Engineer: The target is the RNA polymerase sigma factor 70 region 4 type 2 domain-containing protein from Actinomycetota.

Target sequence: MTPGTYDRALARLPEKYGRALTLNNAGVPTDEICRQLSIEPDALEALLEIARRKLRTLLCDRSATAE

Starting minibinder: QLLMERRIPSPAEAERRLRATAADLRDALEEDQGEPPDMTTTTRENPDGSLDITVIFEQAGERYRLELINGHRIRLYVEDN

Here is the predicted structure of the unmutated complex.
Amino acid sequence: MTPGTYDRALARLPEKYGRALTLNNAGVPTDEICRQLSIEPDALEALLEIARRKLRTLLCDRSATAE
Amino acid sequence: QLLMERRIPSPAEAERRLRATAADLRDALEEDQGEPPDMTTTTRENPDGSLDITVIFEQAGERYRLELINGHRIRLYVEDN
């Protein structure tokens, strides 16, 4: 994955979503991510799944840009 | 589609975690769209005193359903239009 394509998709996500994905991908432990975002661990898991769903849509282009 | 599931042995802890998760999800969805999602909460008390709770978030043609089931299981679904 080229950094530019992935980074542009991340930038289109709301800040909390993009930060969660970035920290998780960098290997930051979930308890640290929770501290930085001020959210509960269950909510972080939910947030990450929602964020991954949104990112997949943006990377496909058709769903995110054509409409 | 099932996005998350957790089993929590303590009903009091499960309720706390469900409600905390709902609050955090509401905030995250609000950041997404710039306005709070439509949110509906239904609560039923089971015979043993534990709670079943369902929280529906509706936003931008998507519906998220967060459930506490039999006082022990938390599930999150997304339902597309």

All structures and binding outcomes here are computed predictions, not laboratory measurements.

Does changing the binder with Arg6Leu and Ala28Pro disrupt its association with the target?

Analyst: No, predicted association is about the same, so the starting design remains the parent. Leu6, on the binder's first strand, trades salt bridges to target Asp42 and Glu45 for packing against Asp42. Pro28, in its first helix, loses a backbone hydrogen bond to target Tyr17 but touches Lys16, Tyr17 and Leu47. The gains and losses may cancel.

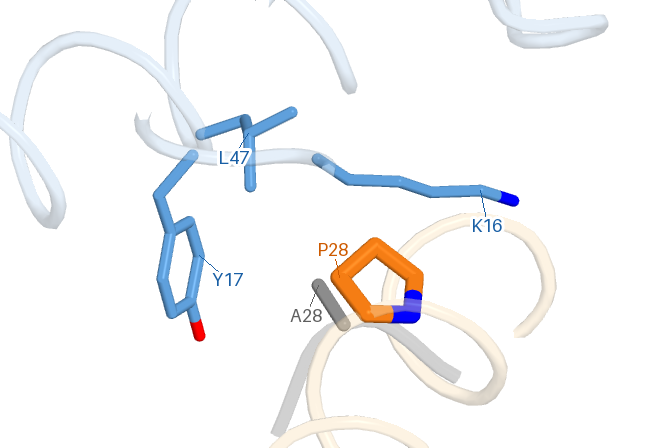
Ala28Pro, with the old side chain gray, the new one orange, and target Lys16, Tyr17 and Leu47 blue. Throughout, dashed lines are the polar contacts of just the one model drawn; only those that persist from model to model count as bonds in the text.

Engineer: Do Arg26Phe, Ala28Val, Leu29Phe and Gln33Tyr cost us anything in binding?

Analyst: No, this candidate gains predicted binding and becomes the parent. In the binder's helix, Leu29 only grazes target Tyr17, whereas Phe29 reaches target Ile50. Binder Val28 still rests against Tyr17, without the backbone hydrogen bond, and positions 26 and 33 make no lasting contact. Covering hydrophobic Ile50 plausibly helps, though no change is isolated.

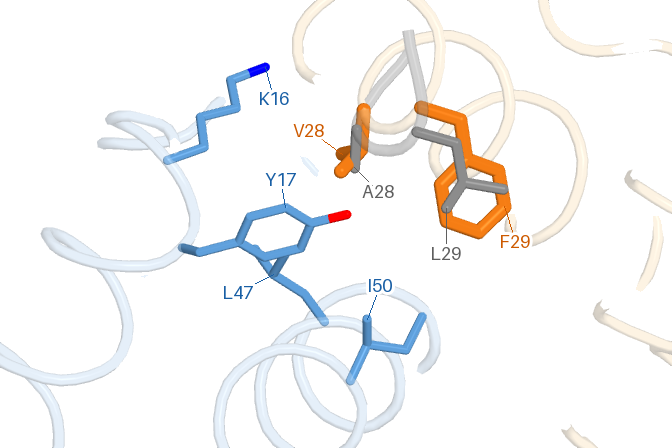
Ala28Val and Leu29Phe beside target Lys16, Tyr17, Leu47 and Ile50.

Engineer: If the binder carried Leu3Asp, Ala20Lys, Thr21Glu and Asp24Met, would binding get stronger?

Analyst: No, it is predicted to weaken greatly, with no reliable bound arrangement. The parent's Ala20, Thr21 and Asp24 lie against target Ile39, Glu40, Asp42 and Ala43. Longer side chains may crowd that stretch, and binder Glu21 could repel target Asp42.

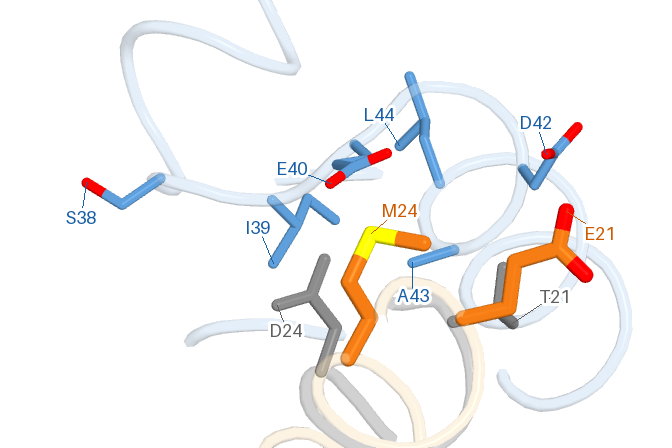
Asp24Met and Thr21Glu, overlaid on the parent's pose, near target Ile39, Glu40, Asp42 and Ala43.

Engineer: Summarise the binding consequence of Arg6Tyr with Phe29Leu.

Analyst: Reduced binding is predicted. Binder Tyr6 only brushes target Asp42, where arginine pairs with both Asp42 and Glu45. Returning to Leu29 also gives up that position's contact with target Ile50. Either loss could matter.

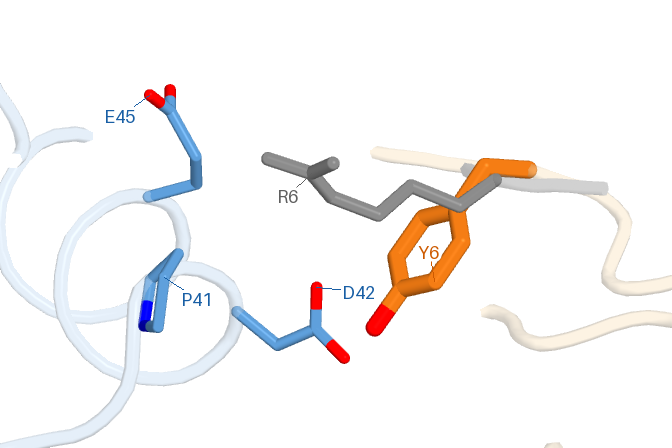
Arg6Tyr beside target Pro41, Asp42 and Glu45.

Engineer: I'm worried Met4His, Arg17Asp, Asp32Tyr and Tyr64Leu might wreck binding. Should I be?

Analyst: Yes, binding is predicted to worsen sharply, and no dependable complex emerges. The parent's Arg17 and Asp32 form salt bridges with target Asp42 and Lys54 respectively, which neither replacement can do. Its Met4 packs against target Glu45 and Ala46, and its Tyr64 against Ile50, so packing may suffer too.

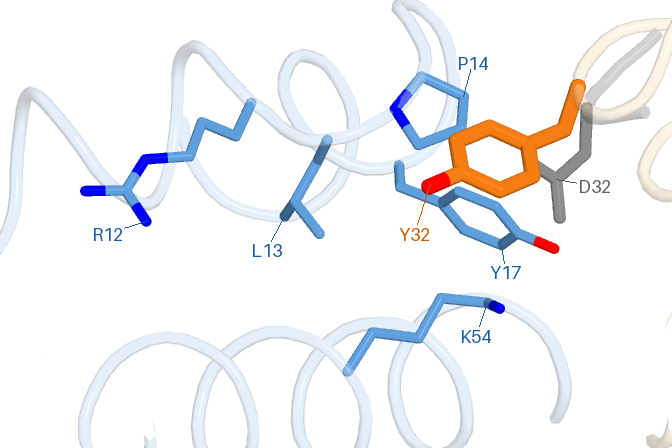
Asp32Tyr, overlaid on the parent's pose, near target Pro14, Tyr17 and Lys54.

Engineer: Do Asp24Val and Asp80Pro disrupt association with the target?

Analyst: Yes, modelled association is weaker. Binder Val24 sits against target Ile39, Glu40 and Ala43 but lacks aspartate's hydrogen bond to the Glu40 backbone. Pro80, in the binder's terminal loop, loses the salt bridge to target Arg53. The small valine may bury too little surface to repay those losses.

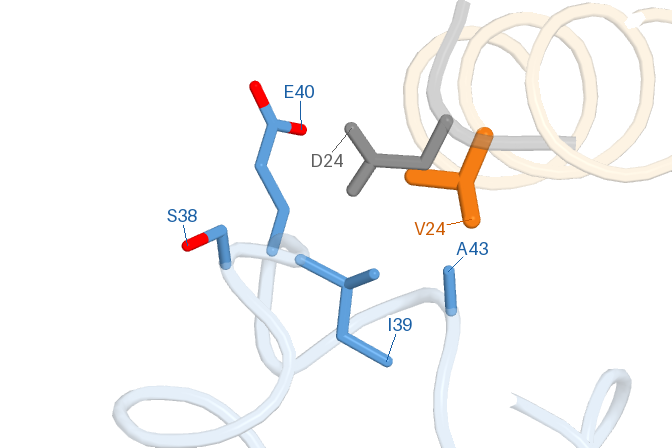
Asp24Val beside target Ser38, Ile39, Glu40 and Ala43.

Engineer: Do Met4Arg and Asp24Leu cost us any binding?

Analyst: Yes, much of the predicted binding is lost. Binder Arg4 gains a salt bridge to target Asp42 but leaves Ala46, while binder Leu24 still meets target Ile39 and Ala43 without the hydrogen bond to Glu40. Binder Leu25 also moves off Ala46, so uncovering that small nonpolar residue may contribute.

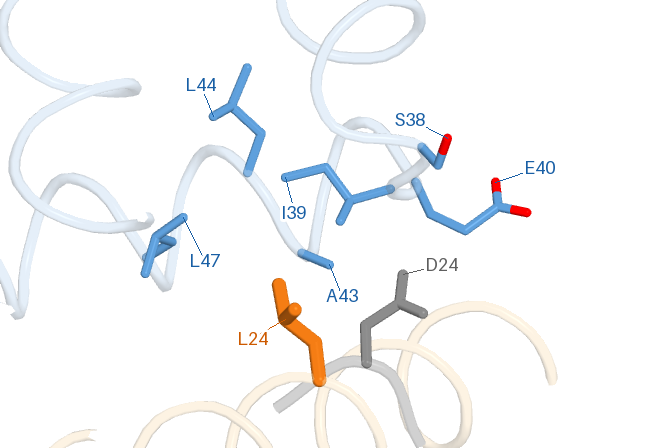
Asp24Leu beside target Ile39, Glu40, Ala43 and Leu47.

Engineer: With Thr21Ile and Leu25Lys, would binding get stronger?

Analyst: No, it is expected to be far weaker, and the binder cannot be placed with confidence. The parent's Thr21 touches target Asp42 and Ala43, and its Leu25 covers Ala46. Lysine would bring a charge onto that nonpolar surface, and isoleucine may fit poorly beside the acid.

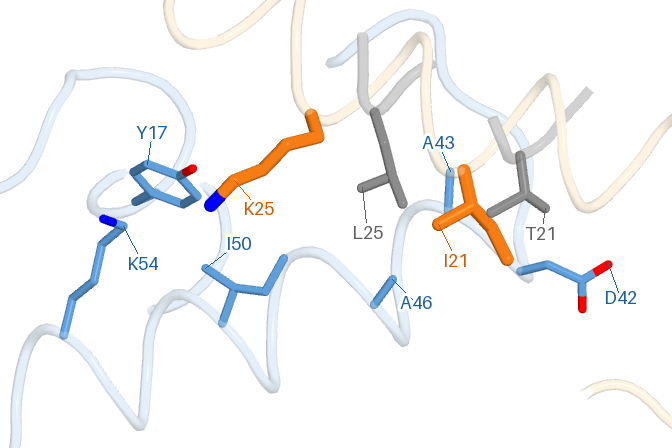
Thr21Ile and Leu25Lys, overlaid on the parent's pose, near target Asp42, Ala43, Ala46 and Ile50.

Engineer: Sum up what Arg6Asn, Arg16Trp, Glu31Tyr and Asp80Trp do to binding.

Analyst: Greatly reduced predicted binding, with no trustworthy placement. Each original residue forms salt bridges: binder Arg6 with target Asp42 and Glu45, Arg16 with target Glu40, Glu31 with target Lys16, and Asp80 with target Arg53. Removing so much charge pairing at once is a likely cause.

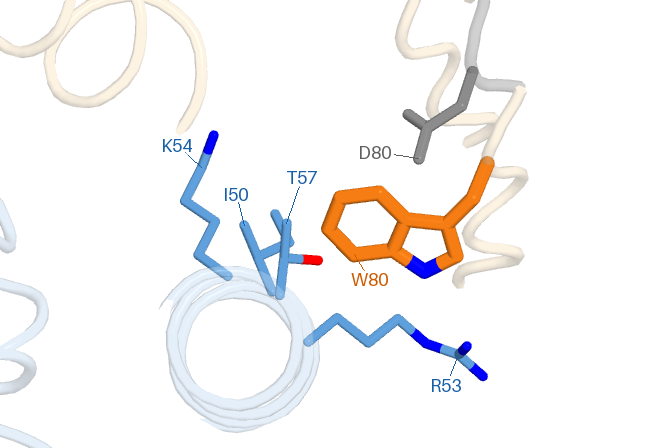
Asp80Trp beside target Ile50, Arg53, Lys54 and Thr57.

Engineer: Should I worry that Arg17Tyr and Leu25Tyr might wreck binding?

Analyst: Yes, predicted binding is far worse, and the bound geometry is uncertain. Binder Tyr17 cannot keep arginine's salt bridge to target Asp42. Binder Tyr25 may be too bulky or polar for the spot where leucine meets target Ala46.

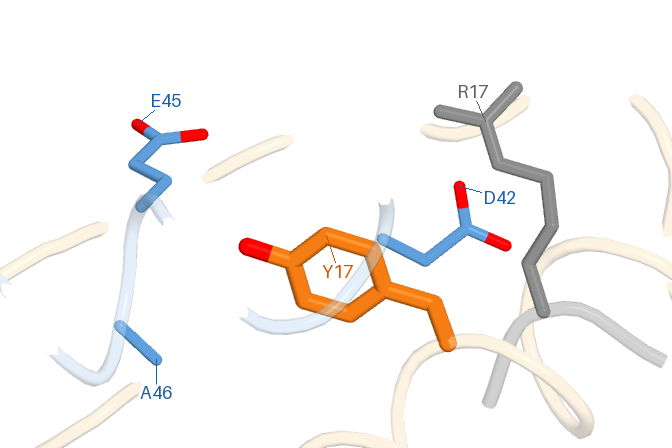
Arg17Tyr beside target Asp42, Glu45 and Ala46.

Engineer: Do Ala23Pro, Val28Ala, Phe29Leu and Asp32Glu disrupt association?

Analyst: Yes, predicted association is severely disrupted, leaving no reliable contacts to read. The parent's Ala23 has no stable target contact, but proline there could distort the helix. Shrinking binder Val28 and Phe29 may also loosen packing against target Tyr17 and Ile50. The effect of lengthening binder Asp32, which pairs with target Lys54, cannot be separated out.

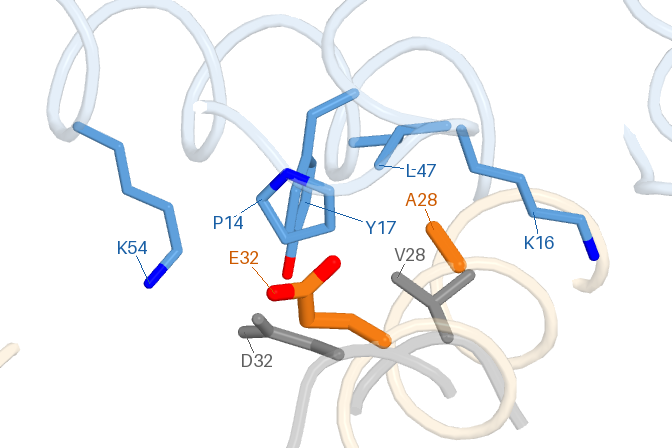
Asp32Glu and Val28Ala, overlaid on the parent's pose, near target Pro14, Tyr17, Leu47 and Lys54.

Engineer: Is there a binding cost to Arg6Lys, Arg16His, Asp24Trp and Asp32Phe?

Analyst: Yes, a large predicted loss. Binder Trp24 and Phe32 spread further, reaching target Leu47 and Ile50 respectively. However, the changes remove salt bridges to target Glu40, Glu45 and Lys54, along with hydrogen bonds to Tyr17 and the Glu40 backbone. Binder Thr21 and Leu25 also lose packing. The added aromatic contact apparently cannot compensate.

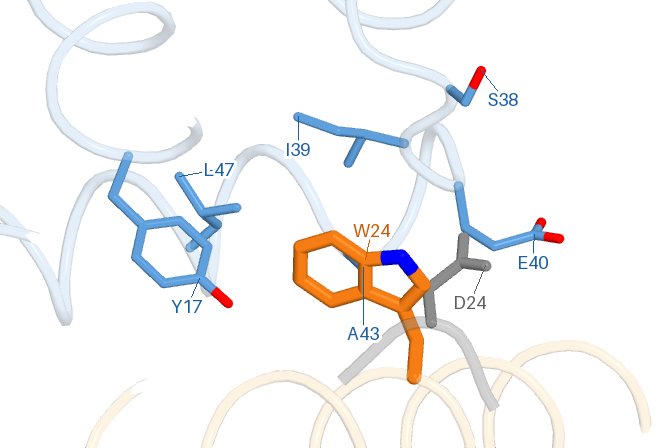
Asp24Trp beside target Tyr17, Ile39, Ala43 and Leu47.

Engineer: If the binder carried Arg17His and Asp32Glu, would binding get stronger?

Analyst: Yes, it is predicted to strengthen, and this candidate becomes the parent. Binder His17 replaces a salt bridge to target Asp42 with hydrogen bonds to its side chain and backbone, and binder Thr21 now bonds to that backbone too. Binder Glu32 keeps aspartate's contacts with target Pro14, Tyr17 and Lys54, while binder Leu25 shifts from target Ala46 to Ile50. The new hydrogen bonds may explain the gain, but either change could contribute.

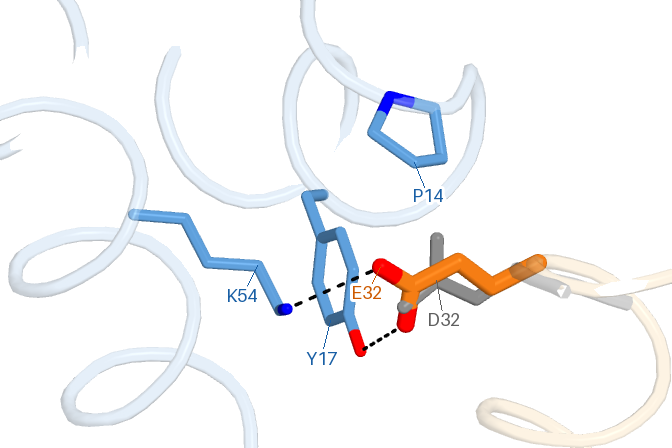
Asp32Glu beside target Pro14, Tyr17 and Lys54.

Engineer: Summarise the binding consequence of Asp24Phe, Ser50Thr and Asp80Pro.

Analyst: Enhanced binding is predicted, making this the parent. Binder Phe24 gives up the hydrogen bond to target Glu40 but lies across Ile39, Glu40, Ala43 and Leu47. Binder Pro80 exchanges the salt bridge to target Arg53 for a backbone hydrogen bond, and binder position 50 still makes no consistent contact. Since Asp80Pro also appears in the weaker candidate with Val24, the ring's reach across a largely hydrophobic patch is the likeliest benefit.

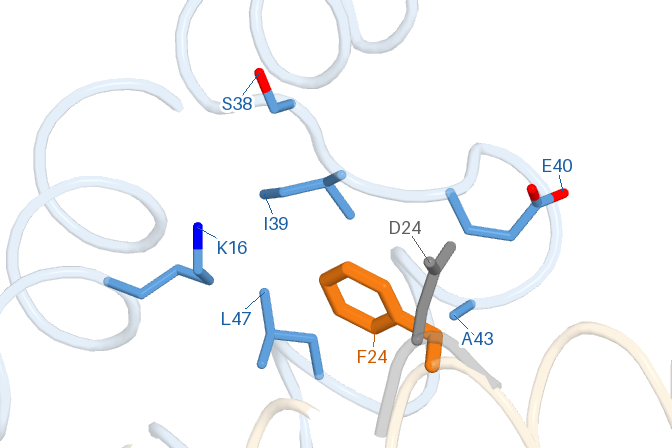
Asp24Phe beside target Ile39, Glu40, Ala43 and Leu47.

Engineer: I'm concerned Leu3Val, Phe29Ile, Leu76Val and Pro80Ile might ruin binding. Should I be?

Analyst: Yes, binding is predicted to fall steeply. The parent's Leu3, Phe29 and Leu76 all touch target Ile50, and none of their smaller replacements does. Binder Ile80 rests against target Arg53 without the backbone hydrogen bond, and bonds to the target's Asp42 backbone disappear too. Thinner packing around Ile50 is a plausible cause.

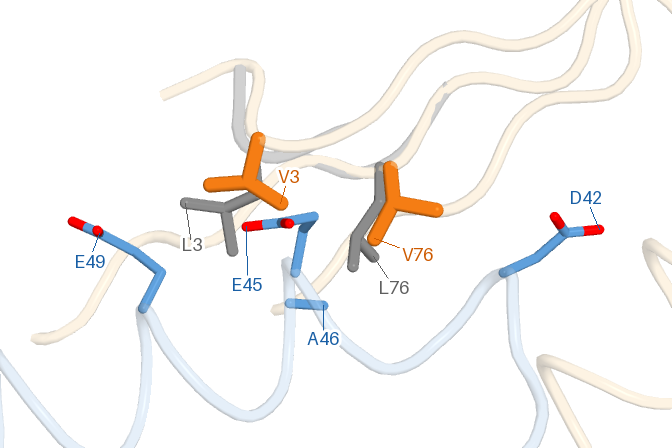
Leu3Val and Leu76Val, with the parent overlaid on the new pose, near target Asp42, Glu45, Ala46 and Glu49.

Engineer: Do Leu3Arg, Met4Leu and Asn81Lys disrupt association?

Analyst: Yes, computed association is much weaker. Binder Arg3 leaves target Ile50 and Arg53 for Glu49 and sits near the like charge of target Arg56. Binder Leu4 keeps methionine's contacts, and Lys81 loses only a glancing touch on target Arg53. That suggests lost packing and repulsion at position 3, without isolating it.

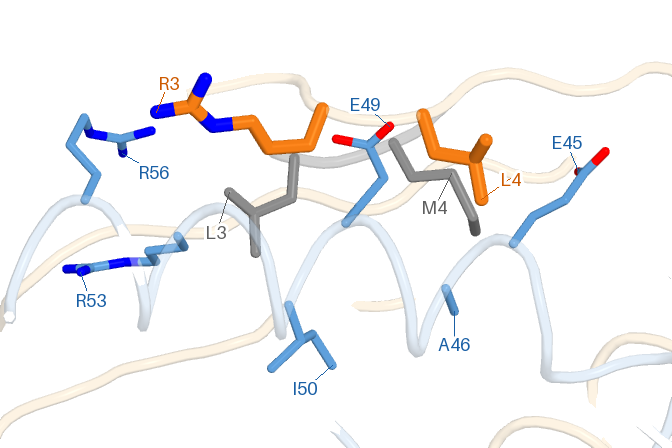
Leu3Arg and Met4Leu beside target Glu45, Ala46, Glu49, Ile50, Arg53 and Arg56.

Engineer: Do Leu3Gly, Arg6Lys, Leu25Phe and Pro80Arg cost us anything?

Analyst: Yes, predicted binding drops heavily, and the binder shifts on the target. Its Phe25 adds target Ala46 and Leu47 to leucine's contact with Ile50, but its Gly3, Lys6 and Arg80 find no stable partners, and its Met4 leaves target Glu45 and Ala46. Glycine removes packing, and arginine could repel target Arg53; either, or the larger ring, might drive the shift.

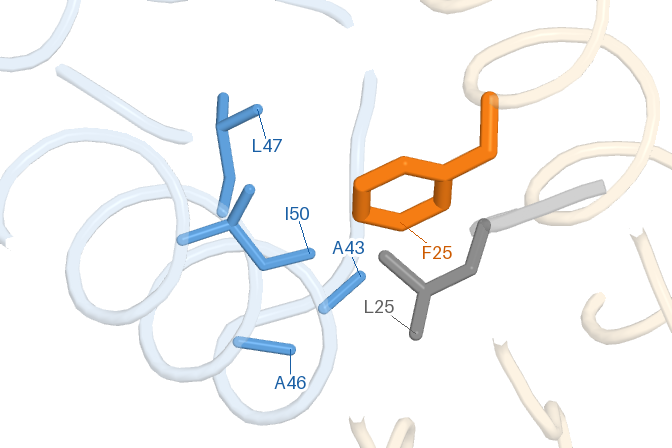
Leu25Phe beside target Ala43, Ala46, Leu47 and Ile50.

Engineer: Which design is best overall?

Analyst: The current parent, predicted to bind far better than the start, with a confidently modelled interface. It carries Arg17His, Asp24Phe, Arg26Phe, Ala28Val, Leu29Phe, Asp32Glu, Gln33Tyr, Ser50Thr and Asp80Pro.

Final sequence: QLLMERRIPSPAEAERHLRATAAFLFDVFEEEYGEPPDMTTTTRENPDGTLDITVIFEQAGERYRLELINGHRIRLYVEPN

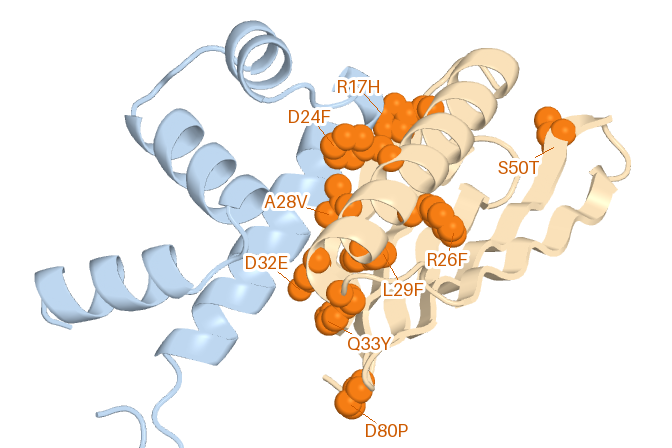
The whole final complex, with the target pale blue, the binder pale orange, and side chains that differ from the start as orange spheres.

Engineer: What does this target want from a binder?

Analyst: The predictions favor a hydrophobic centre with matched polar edges, though grouped changes make each position's preference an inference. Binder Leu3, Leu25, Phe29, Tyr64 and Leu76 surround target Ile50 with sizeable, mostly nonpolar side chains. Binder Phe24 covers target Ile39, Ala43 and Leu47, binder Val28 meets target Tyr17 and Leu47, and binder Met4 lies over target Glu45 and Ala46. Hydrophobicity at position 24 is no guarantee, since the candidates with methionine, valine, leucine or tryptophan there all fare worse.

At the edges, they favor compact hydrogen-bonding residues, binder His17 and Thr21, at target Asp42, and an acid at binder position 32 for target Tyr17 and Lys54. Binder Tyr33 and Glu62 also engage that lysine, while the binder's Pro80 backbone bonds to target Arg53.

The predictions argue against charges at binder positions 3 and 25, shrinking the side chains around target Ile50, placing acids beside target Asp42, and stripping away many salt bridges at once.